Scientist: The target is an archaeal DUF5615 domain-containing protein, or possibly one domain of it.

Its sequence is: MRLLLDEMYSGLKEHFEALGWTVFTVHELGLRGAKDKEIVECAKEMDLILVTQDQKQAEIAELLGVKCVFISNALIAKIADAKIREKYPEAREKGE

The starting design, a 63-residue minibinder, is: FRKQIDNFIKVMRQMIQGLPEGKRKEMEEDLDIYADLLYAADSEQESIGIQTLFLQEFQPAQS

The predicted pose of the binder on its target:
């Protein structure tokens, strides 16, 4: 499994490698300052899974058929909801 | 990809044991929450996203 980490996630390279991934970063591929489309096109050419929090990159990835892990506000909210329910189970009935 | 989720949890529990005592308890509680989310995930992309967000929490906790 091969990943391309957005610049925001470049610090996670070694952690993902410890989990068994082959990992590239935007910086390593010489794409710092590149446009979103250029980054997605590189991921397509190298058959990498793009990991990003940028909705525009994720939309371009979908249009170009590039596998993408989009860390969306919906995903963040799902995690926040789980943490709130853990801490305040009685108070969560209306917040579903 | 369930095998990958099992491996992620195993490795994270090992790394958490290397943290200072106060951080260890906090991260163990978070991992239990994220593990429930990981096993409920219906796609590899969602599971990788959840793992990425947990790793970000782990990274700031090194101070």

What is the site like?

Colleague: It is largely hydrophobic, with target L12, F16, L19 and W21 in one part, V69, I71, L75 and I79 in another, and the charged K78 and K83 alongside. Binder helix 3 supplies most contacts, supported by helices 1 and 2. All structures and binding outcomes here are predictions, with no measurements behind them.

Scientist: If the binder adopts Q45E, T52V and Q59K, are they worth keeping?

Colleague: Yes, predicted binding improves, and this becomes the running best. In helix 3, V52 keeps threonine's contacts with target Y9 and I71 and adds F16; replacing a hydroxyl with a methyl plausibly suits that nonpolar patch. Binder K59 shifts from target L12 to G11 and H15, hydrogen bonding to the G11 backbone, while binder E45 stays against target V69. Binder N7 and Q62 also gain hydrogen bonds, so the credit cannot go to one mutation.

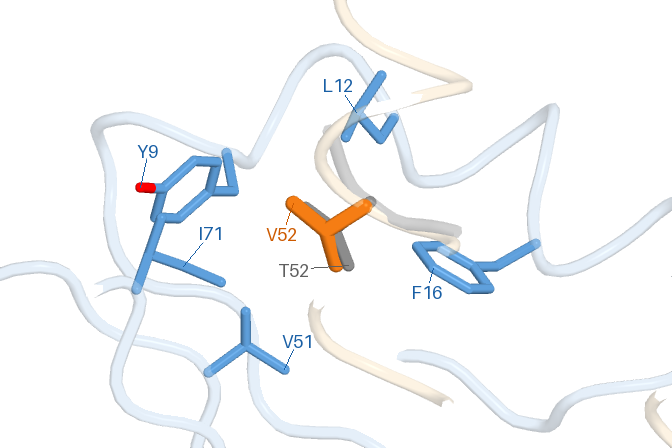
T52V beside target Y9, F16 and I71, with the old side chain gray, the new one orange and target residues blue. Each close-up shows one of several predicted models, with close polar atoms joined by dashes; the discussion ignores those that don't recur across predictions.

Scientist: Do N7I, E44L, L55R and K59S cost us anything in binding?

Colleague: Yes, a large loss is predicted, and the mutant has no reliable pose. Binder L55 normally lies against target L12, H15 and F16, probably a poor place for arginine's charge. Binder E44 also gives up the acid that pairs with target K67.

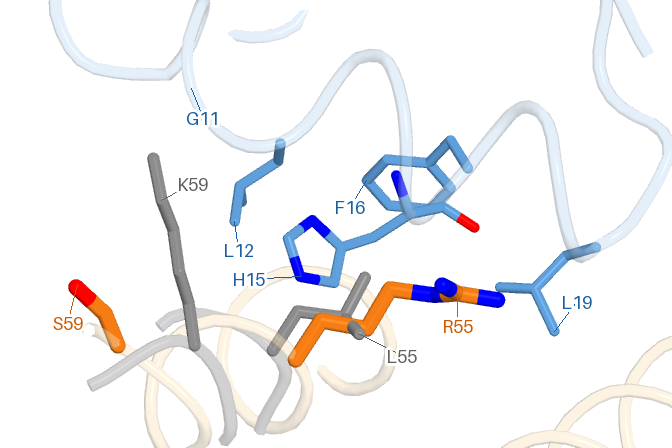
L55R and K59S laid onto the earlier pose, near target G11, L12, H15 and F16.

Scientist: Is the I33K, E46V, L53F mutant going to bind worse?

Colleague: Yes, far worse by prediction, with its placement uncertain. Phenylalanine may be too bulky where binder L53 meets target I71, L75 and I76. E46V removes the salt-bridge partner of target K78, and I33K could bring a like charge beside target K83.

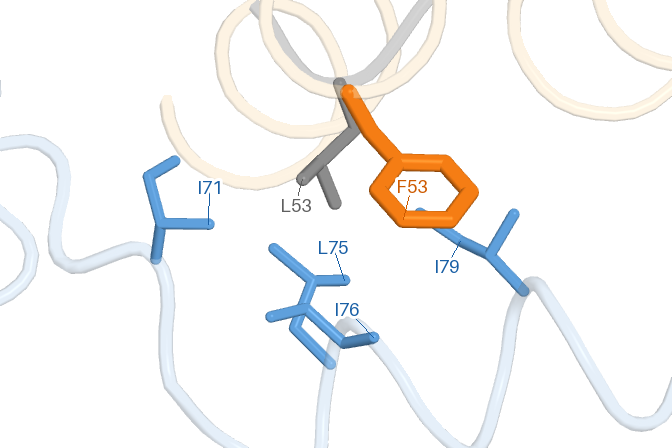
L53F with target I71, L75, I76 and I79.

Scientist: Would V11I, E44F, I48R and K59L be worth adopting?

Colleague: No, predicted binding declines steeply, and no dependable complex emerges. In the running best, binder I48 rests on target W21 and V69, so arginine would presumably bury a charge. E44F also removes the acid facing target K67.

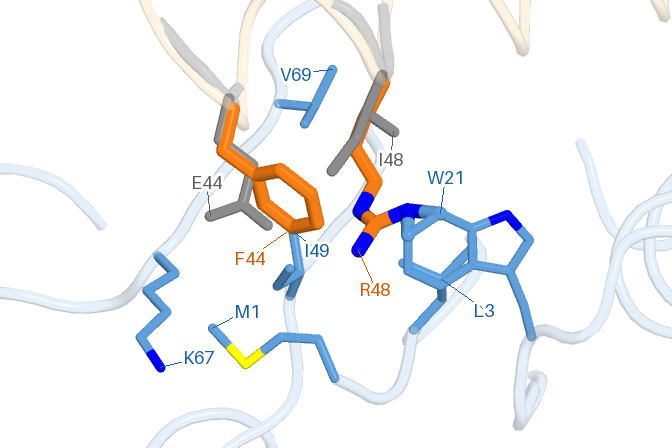
I48R and E44F near target M1, W21, K67 and V69.

Scientist: Is there a binding cost to N7L, R24K, A41T and Q56L?

Colleague: Yes, a heavy one is predicted. Binder L56 keeps target Y9 and adds L12, but binder L7 loses asparagine's hydrogen bond to the target L19 backbone, and binder Q62 loses its bond to target H15. Those losses may outweigh the added hydrophobic contact. Binder positions 24 and 41 have no lasting contact before or after.

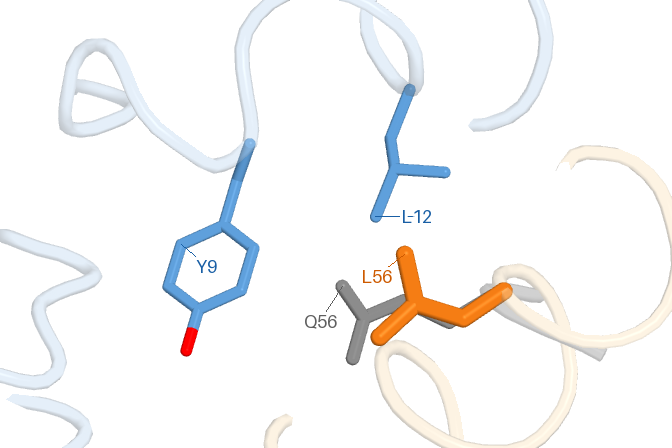
Q56L beside target Y9 and L12.

Scientist: Will the L37T, I48Q, Q62S mutant bind worse?

Colleague: Yes, it is expected to be much worse, and its pose is unresolved. Binder L37 in helix 2 normally covers target K78, I79 and A82, and binder I48 covers target W21 and V69. Making both polar probably weakens that packing, and serine at binder 62 may not reach target H15.

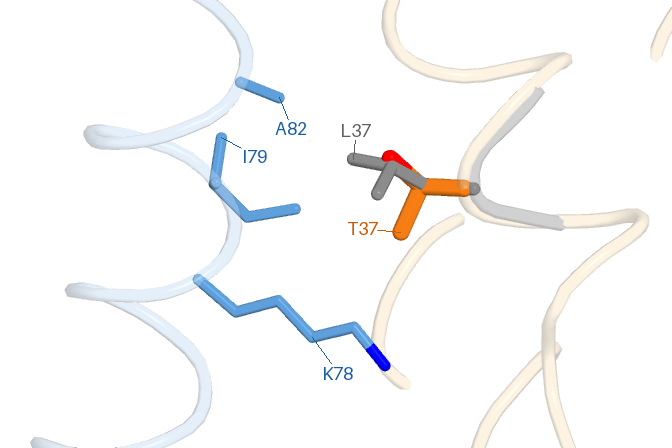
L37T laid onto the earlier pose, with target K78, I79 and A82.

Scientist: If D36P, P60K and Q62E go in, should they stay?

Colleague: Yes, modelled binding improves, giving a new running best. Binder E62 retains the hydrogen bond to target H15, perhaps as a better acceptor. Binder positions 36 and 60 make no steady contact, though moving proline in or out can reshape a helix. Binder K59 gains target L12 but loses its backbone hydrogen bond, and binder L37 leaves target K78 and A82, so the contacts do not clearly explain the gain.

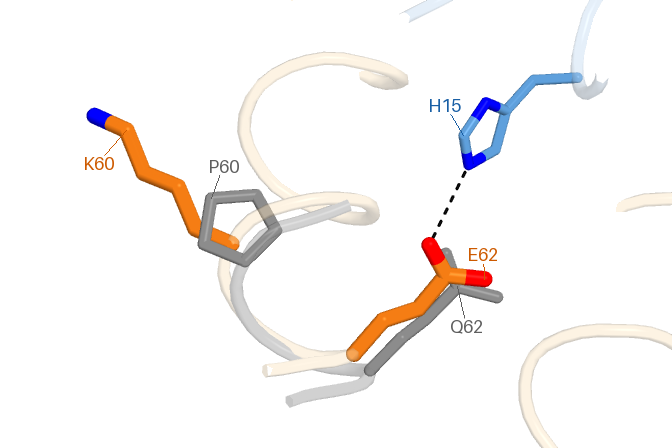
Q62E and P60K with target H15.

Scientist: Do we give up any binding with E45D, I50Y, L55Y and K59L?

Colleague: Yes, a great deal in the prediction, which cannot place the mutant reliably. Binder I50 normally touches target L75 and I79, and binder L55 touches target L12, H15 and F16. Two bulky tyrosines may stop helix 3 from seating.

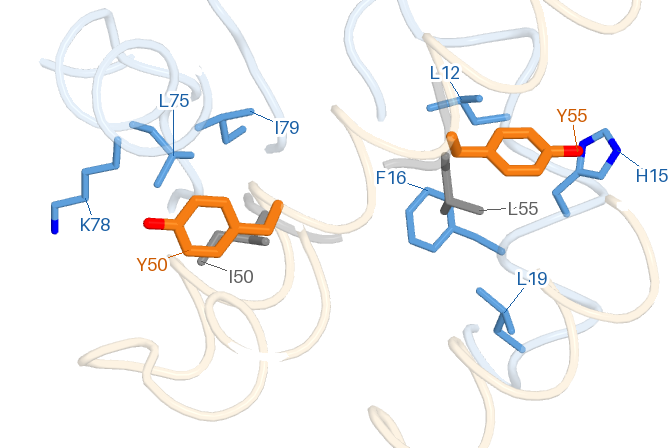
L55Y and I50Y near target L12, H15, F16, L75 and I79.

Scientist: Is the N7Y, L55K, F58L mutant a weaker binder?

Colleague: Yes, it is predicted to be far weaker, without a trustworthy pose. L55K again introduces charge at a mostly nonpolar patch. N7Y replaces the side chain bonded to the target L19 backbone, and F58L removes a ring from against target H15. Any of these could contribute.

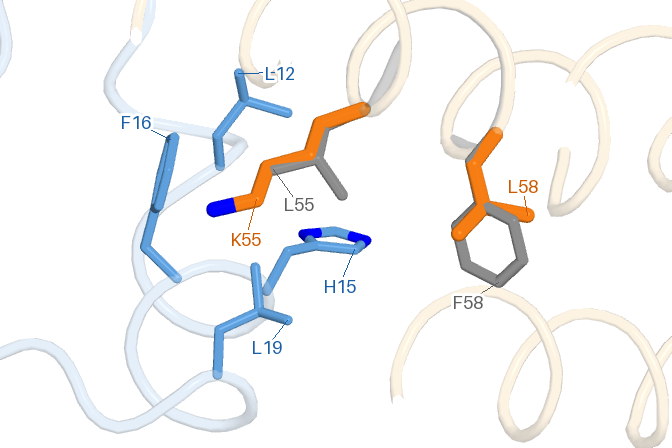
L55K and F58L laid onto the earlier pose, beside target L12, H15 and F16.

Scientist: Would F8N, Y34L, E44R and E46D be worth keeping?

Colleague: No, computed binding falls sharply. Binder D46 loses the salt bridge to target K78 despite keeping its charge, suggesting that glutamate's reach matters. Binder N8 only grazes target L19, where phenylalanine packs, and binder L34 keeps target I79 but loses K83. Binder R44 settles against target M1, while the bridge from binder E57 to target K83 disappears.

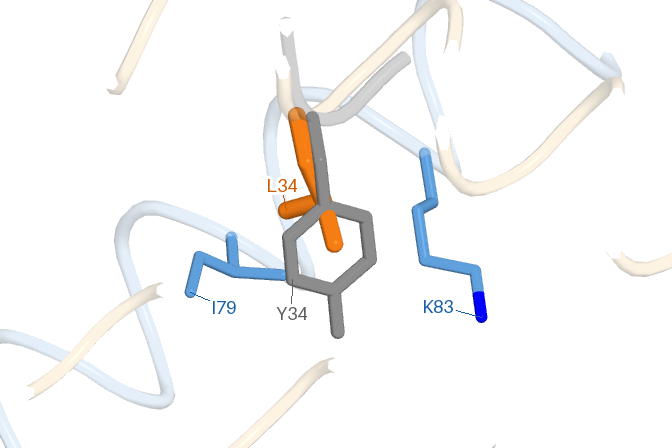
Y34L with target I79 and K83.

Scientist: Do E46Q, Q56F and E62H cost any binding?

Colleague: Yes, the predicted loss is large. Neutral binder Q46 cannot form the salt bridge with target K78, and binder H62 loses the hydrogen bond to target H15. Binder F56 merely brushes target M8, Y9 and L12, whereas glutamine rests on that tyrosine, so the ring seems to offer little in return.

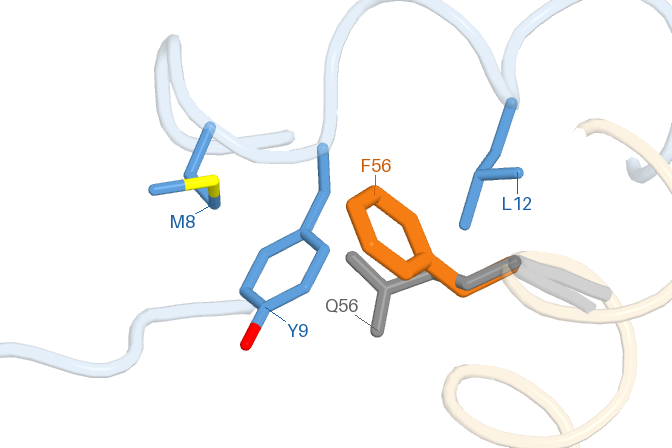
Q56F near target M8, Y9 and L12.

Scientist: Is binding going to be worse with Q4I, V52W and K59H?

Colleague: Yes, far worse as modelled. Binder W52 adds target L12 and V51 to valine's contacts, and binder H59 gains a hydrogen bond to target H15. However, binder L55 loses target L12, and position 4 in helix 1 loses target W21. Tryptophan may make its extra contacts by displacing its neighbours.

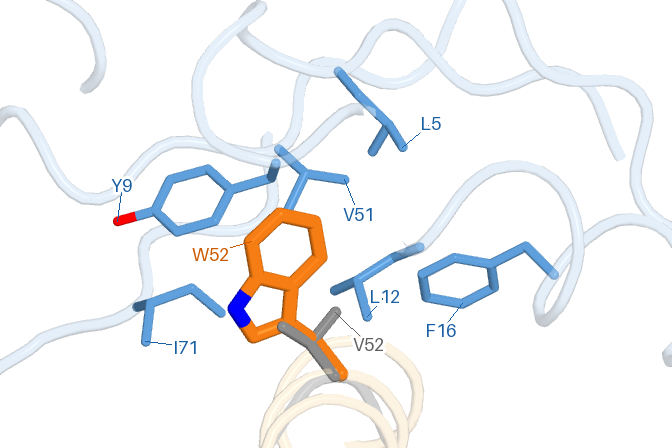
V52W among target Y9, L12, F16, V51 and I71.

Scientist: If we take E46L, I48L, L53M and E62A, do they earn their place?

Colleague: No, predicted binding drops greatly. Binder L48 preserves the contacts with target W21 and V69, and binder M53 trades target I71 for I79. The clearer losses are polar: E46L removes the salt bridge to target K78, and E62A the hydrogen bond to target H15.

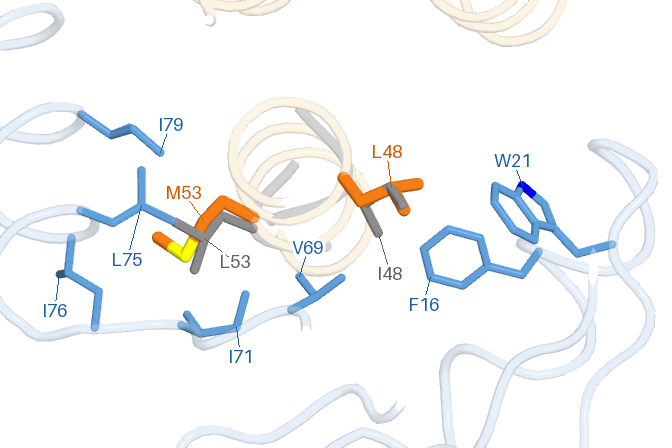
L53M and I48L with target W21, V69, I71, L75, I76 and I79.

Scientist: Does binding suffer with F8V, I48V and I50L?

Colleague: Yes, it is predicted to weaken. Binder V48 and L50 keep their partners, the valine adding target F16, but the small binder V8 scarcely reaches target L19. Binder Y34, L37 and L53 lose contacts while others form, so the packing appears to shift even with hydrophobic replacements.

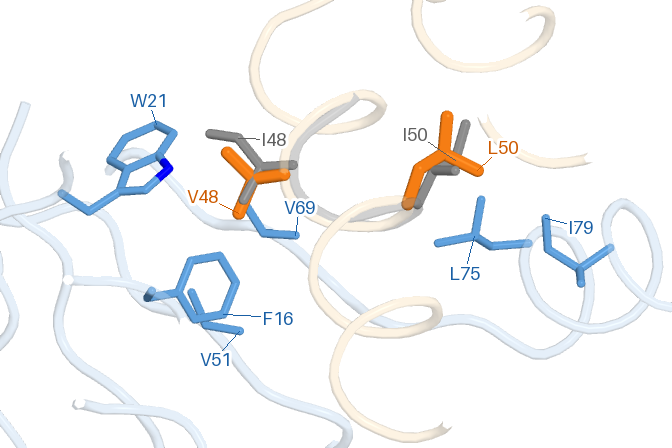
I48V and I50L near target F16, W21, V69, L75 and I79.

Scientist: Will the Q4N, M15K, D30L, G49A mutant bind less well?

Colleague: Yes, the prediction is worse. D30L in helix 2 replaces a salt bridge to target K83 with simple packing, and binder N4 moves from target W21 to M1. Binder positions 15 and 49 only skim the target before and after, so the cause is hard to assign.

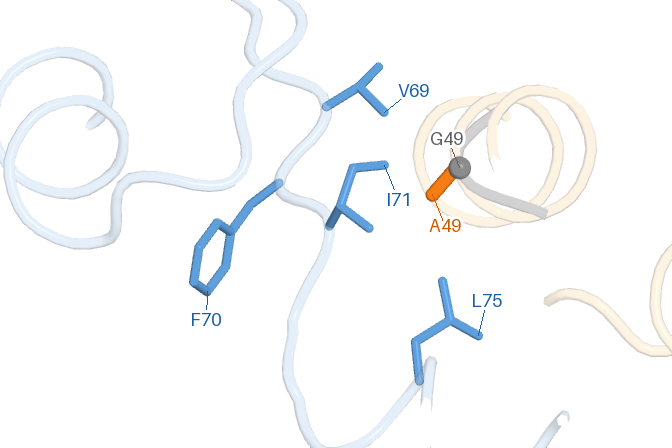
G49A beside target V69, F70, I71 and L75.

Scientist: Are F8T, V11F, I33Y and V52M worth carrying forward?

Colleague: No, expected binding declines greatly. Like tryptophan, binder M52 reaches target L12 and V51, and may overfill the space. Binder T8 hardly meets target L19, though binder F11 keeps that contact. Binder Y33 loses target A82, and binder Y34 and E57 let go of target K83.

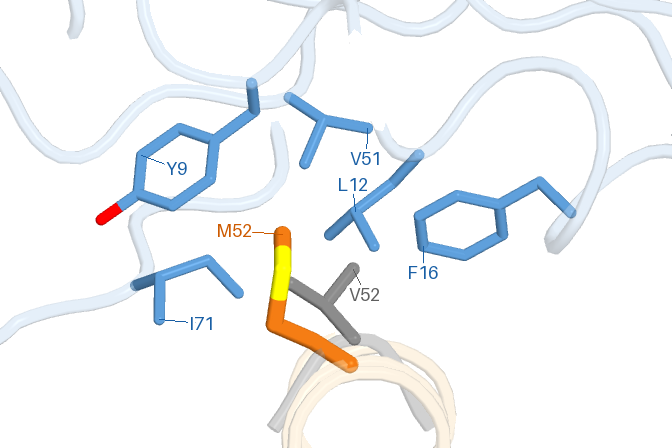
V52M among target Y9, L12, F16, V51 and I71.

Scientist: Do D30G, L37F and L53K come at a price in binding?

Colleague: Yes, a steep predicted one, with no convincing pose. L53K would put charge against target I71, L75 and I76. Glycine may loosen binder helix 2, and L37F adds bulk where leucine meets target I79.

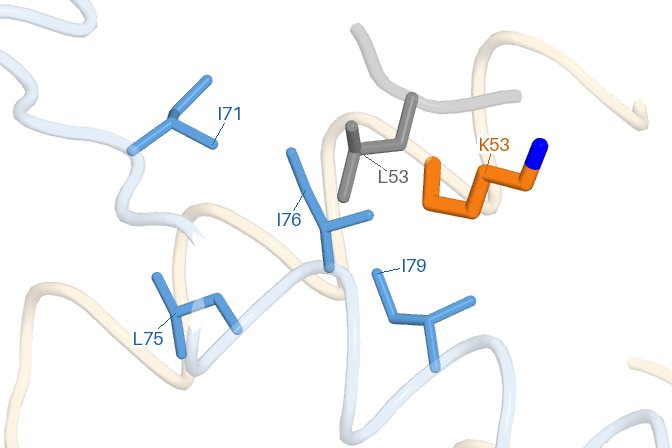
L53K with target I71, L75, I76 and I79.

Scientist: Is the F1P, Q14K, E28Q, D30N mutant going to bind worse?

Colleague: No, it is predicted to bind far better and becomes the running best. The contacts do not explain why. Binder positions 1, 14 and 28 have no persistent target contact, binder N30 gives up the salt bridge to target K83, and binder Y34 and I50 lose target K83 and I79, respectively. The reduced negative charge or an effect on the binder's fold might help, but neither is isolated.

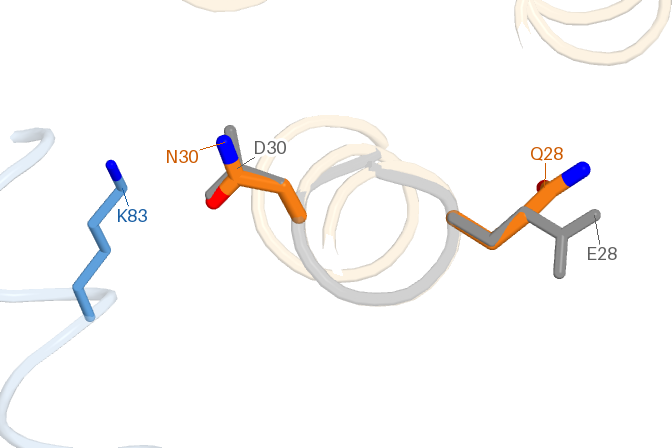
D30N and E28Q with target K83.

Scientist: Which design is best overall?

Colleague: That one, with predicted binding far better than the start. It combines Q45E, T52V and Q59K, then D36P, P60K and Q62E, then F1P, Q14K, E28Q and D30N.

Its sequence is: PRKQIDNFIKVMRKMIQGLPEGKRKEMQENLDIYAPLLYAADSEEESIGIQVLFLQEFKKAES

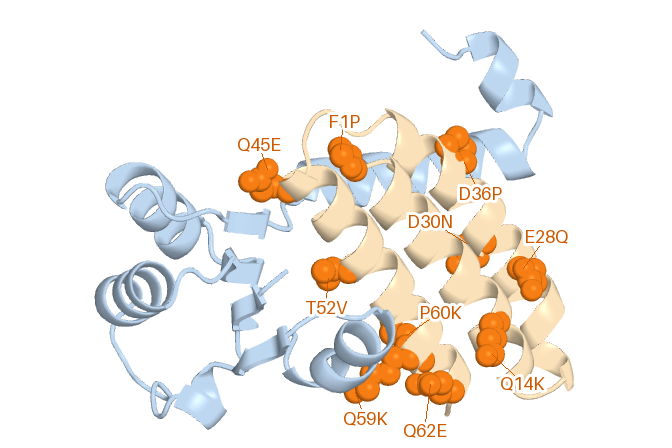
The final complex, with the target pale blue, the binder pale orange and side chains that differ from the start as orange spheres.

Scientist: What does this target want from a binder?

Colleague: The predictions favor medium-sized aliphatic side chains along binder helix 3: I48 on target W21 and V69, V52 on target Y9, F16 and I71, L53 on target I71, L75 and I76, and L55 on target L12, H15 and F16. Binder F8 and V11 cover target L19, while binder I33, Y34 and L37 line the target helix bearing I79 and A82.

Around that core, they favor binder glutamates at 46, 57 and 62, facing target K78, K83 and H15, with binder N7 bonding to the target L19 backbone and binder K59 lying across target G11, L12 and H15. The salt bridge from binder position 30 appears dispensable. They disfavor charge or large rings in the helix 3 core, smaller residues at binder 8, and a shortened or neutral side chain at binder 46. Because every mutant combines several mutations, each of these preferences remains an inference.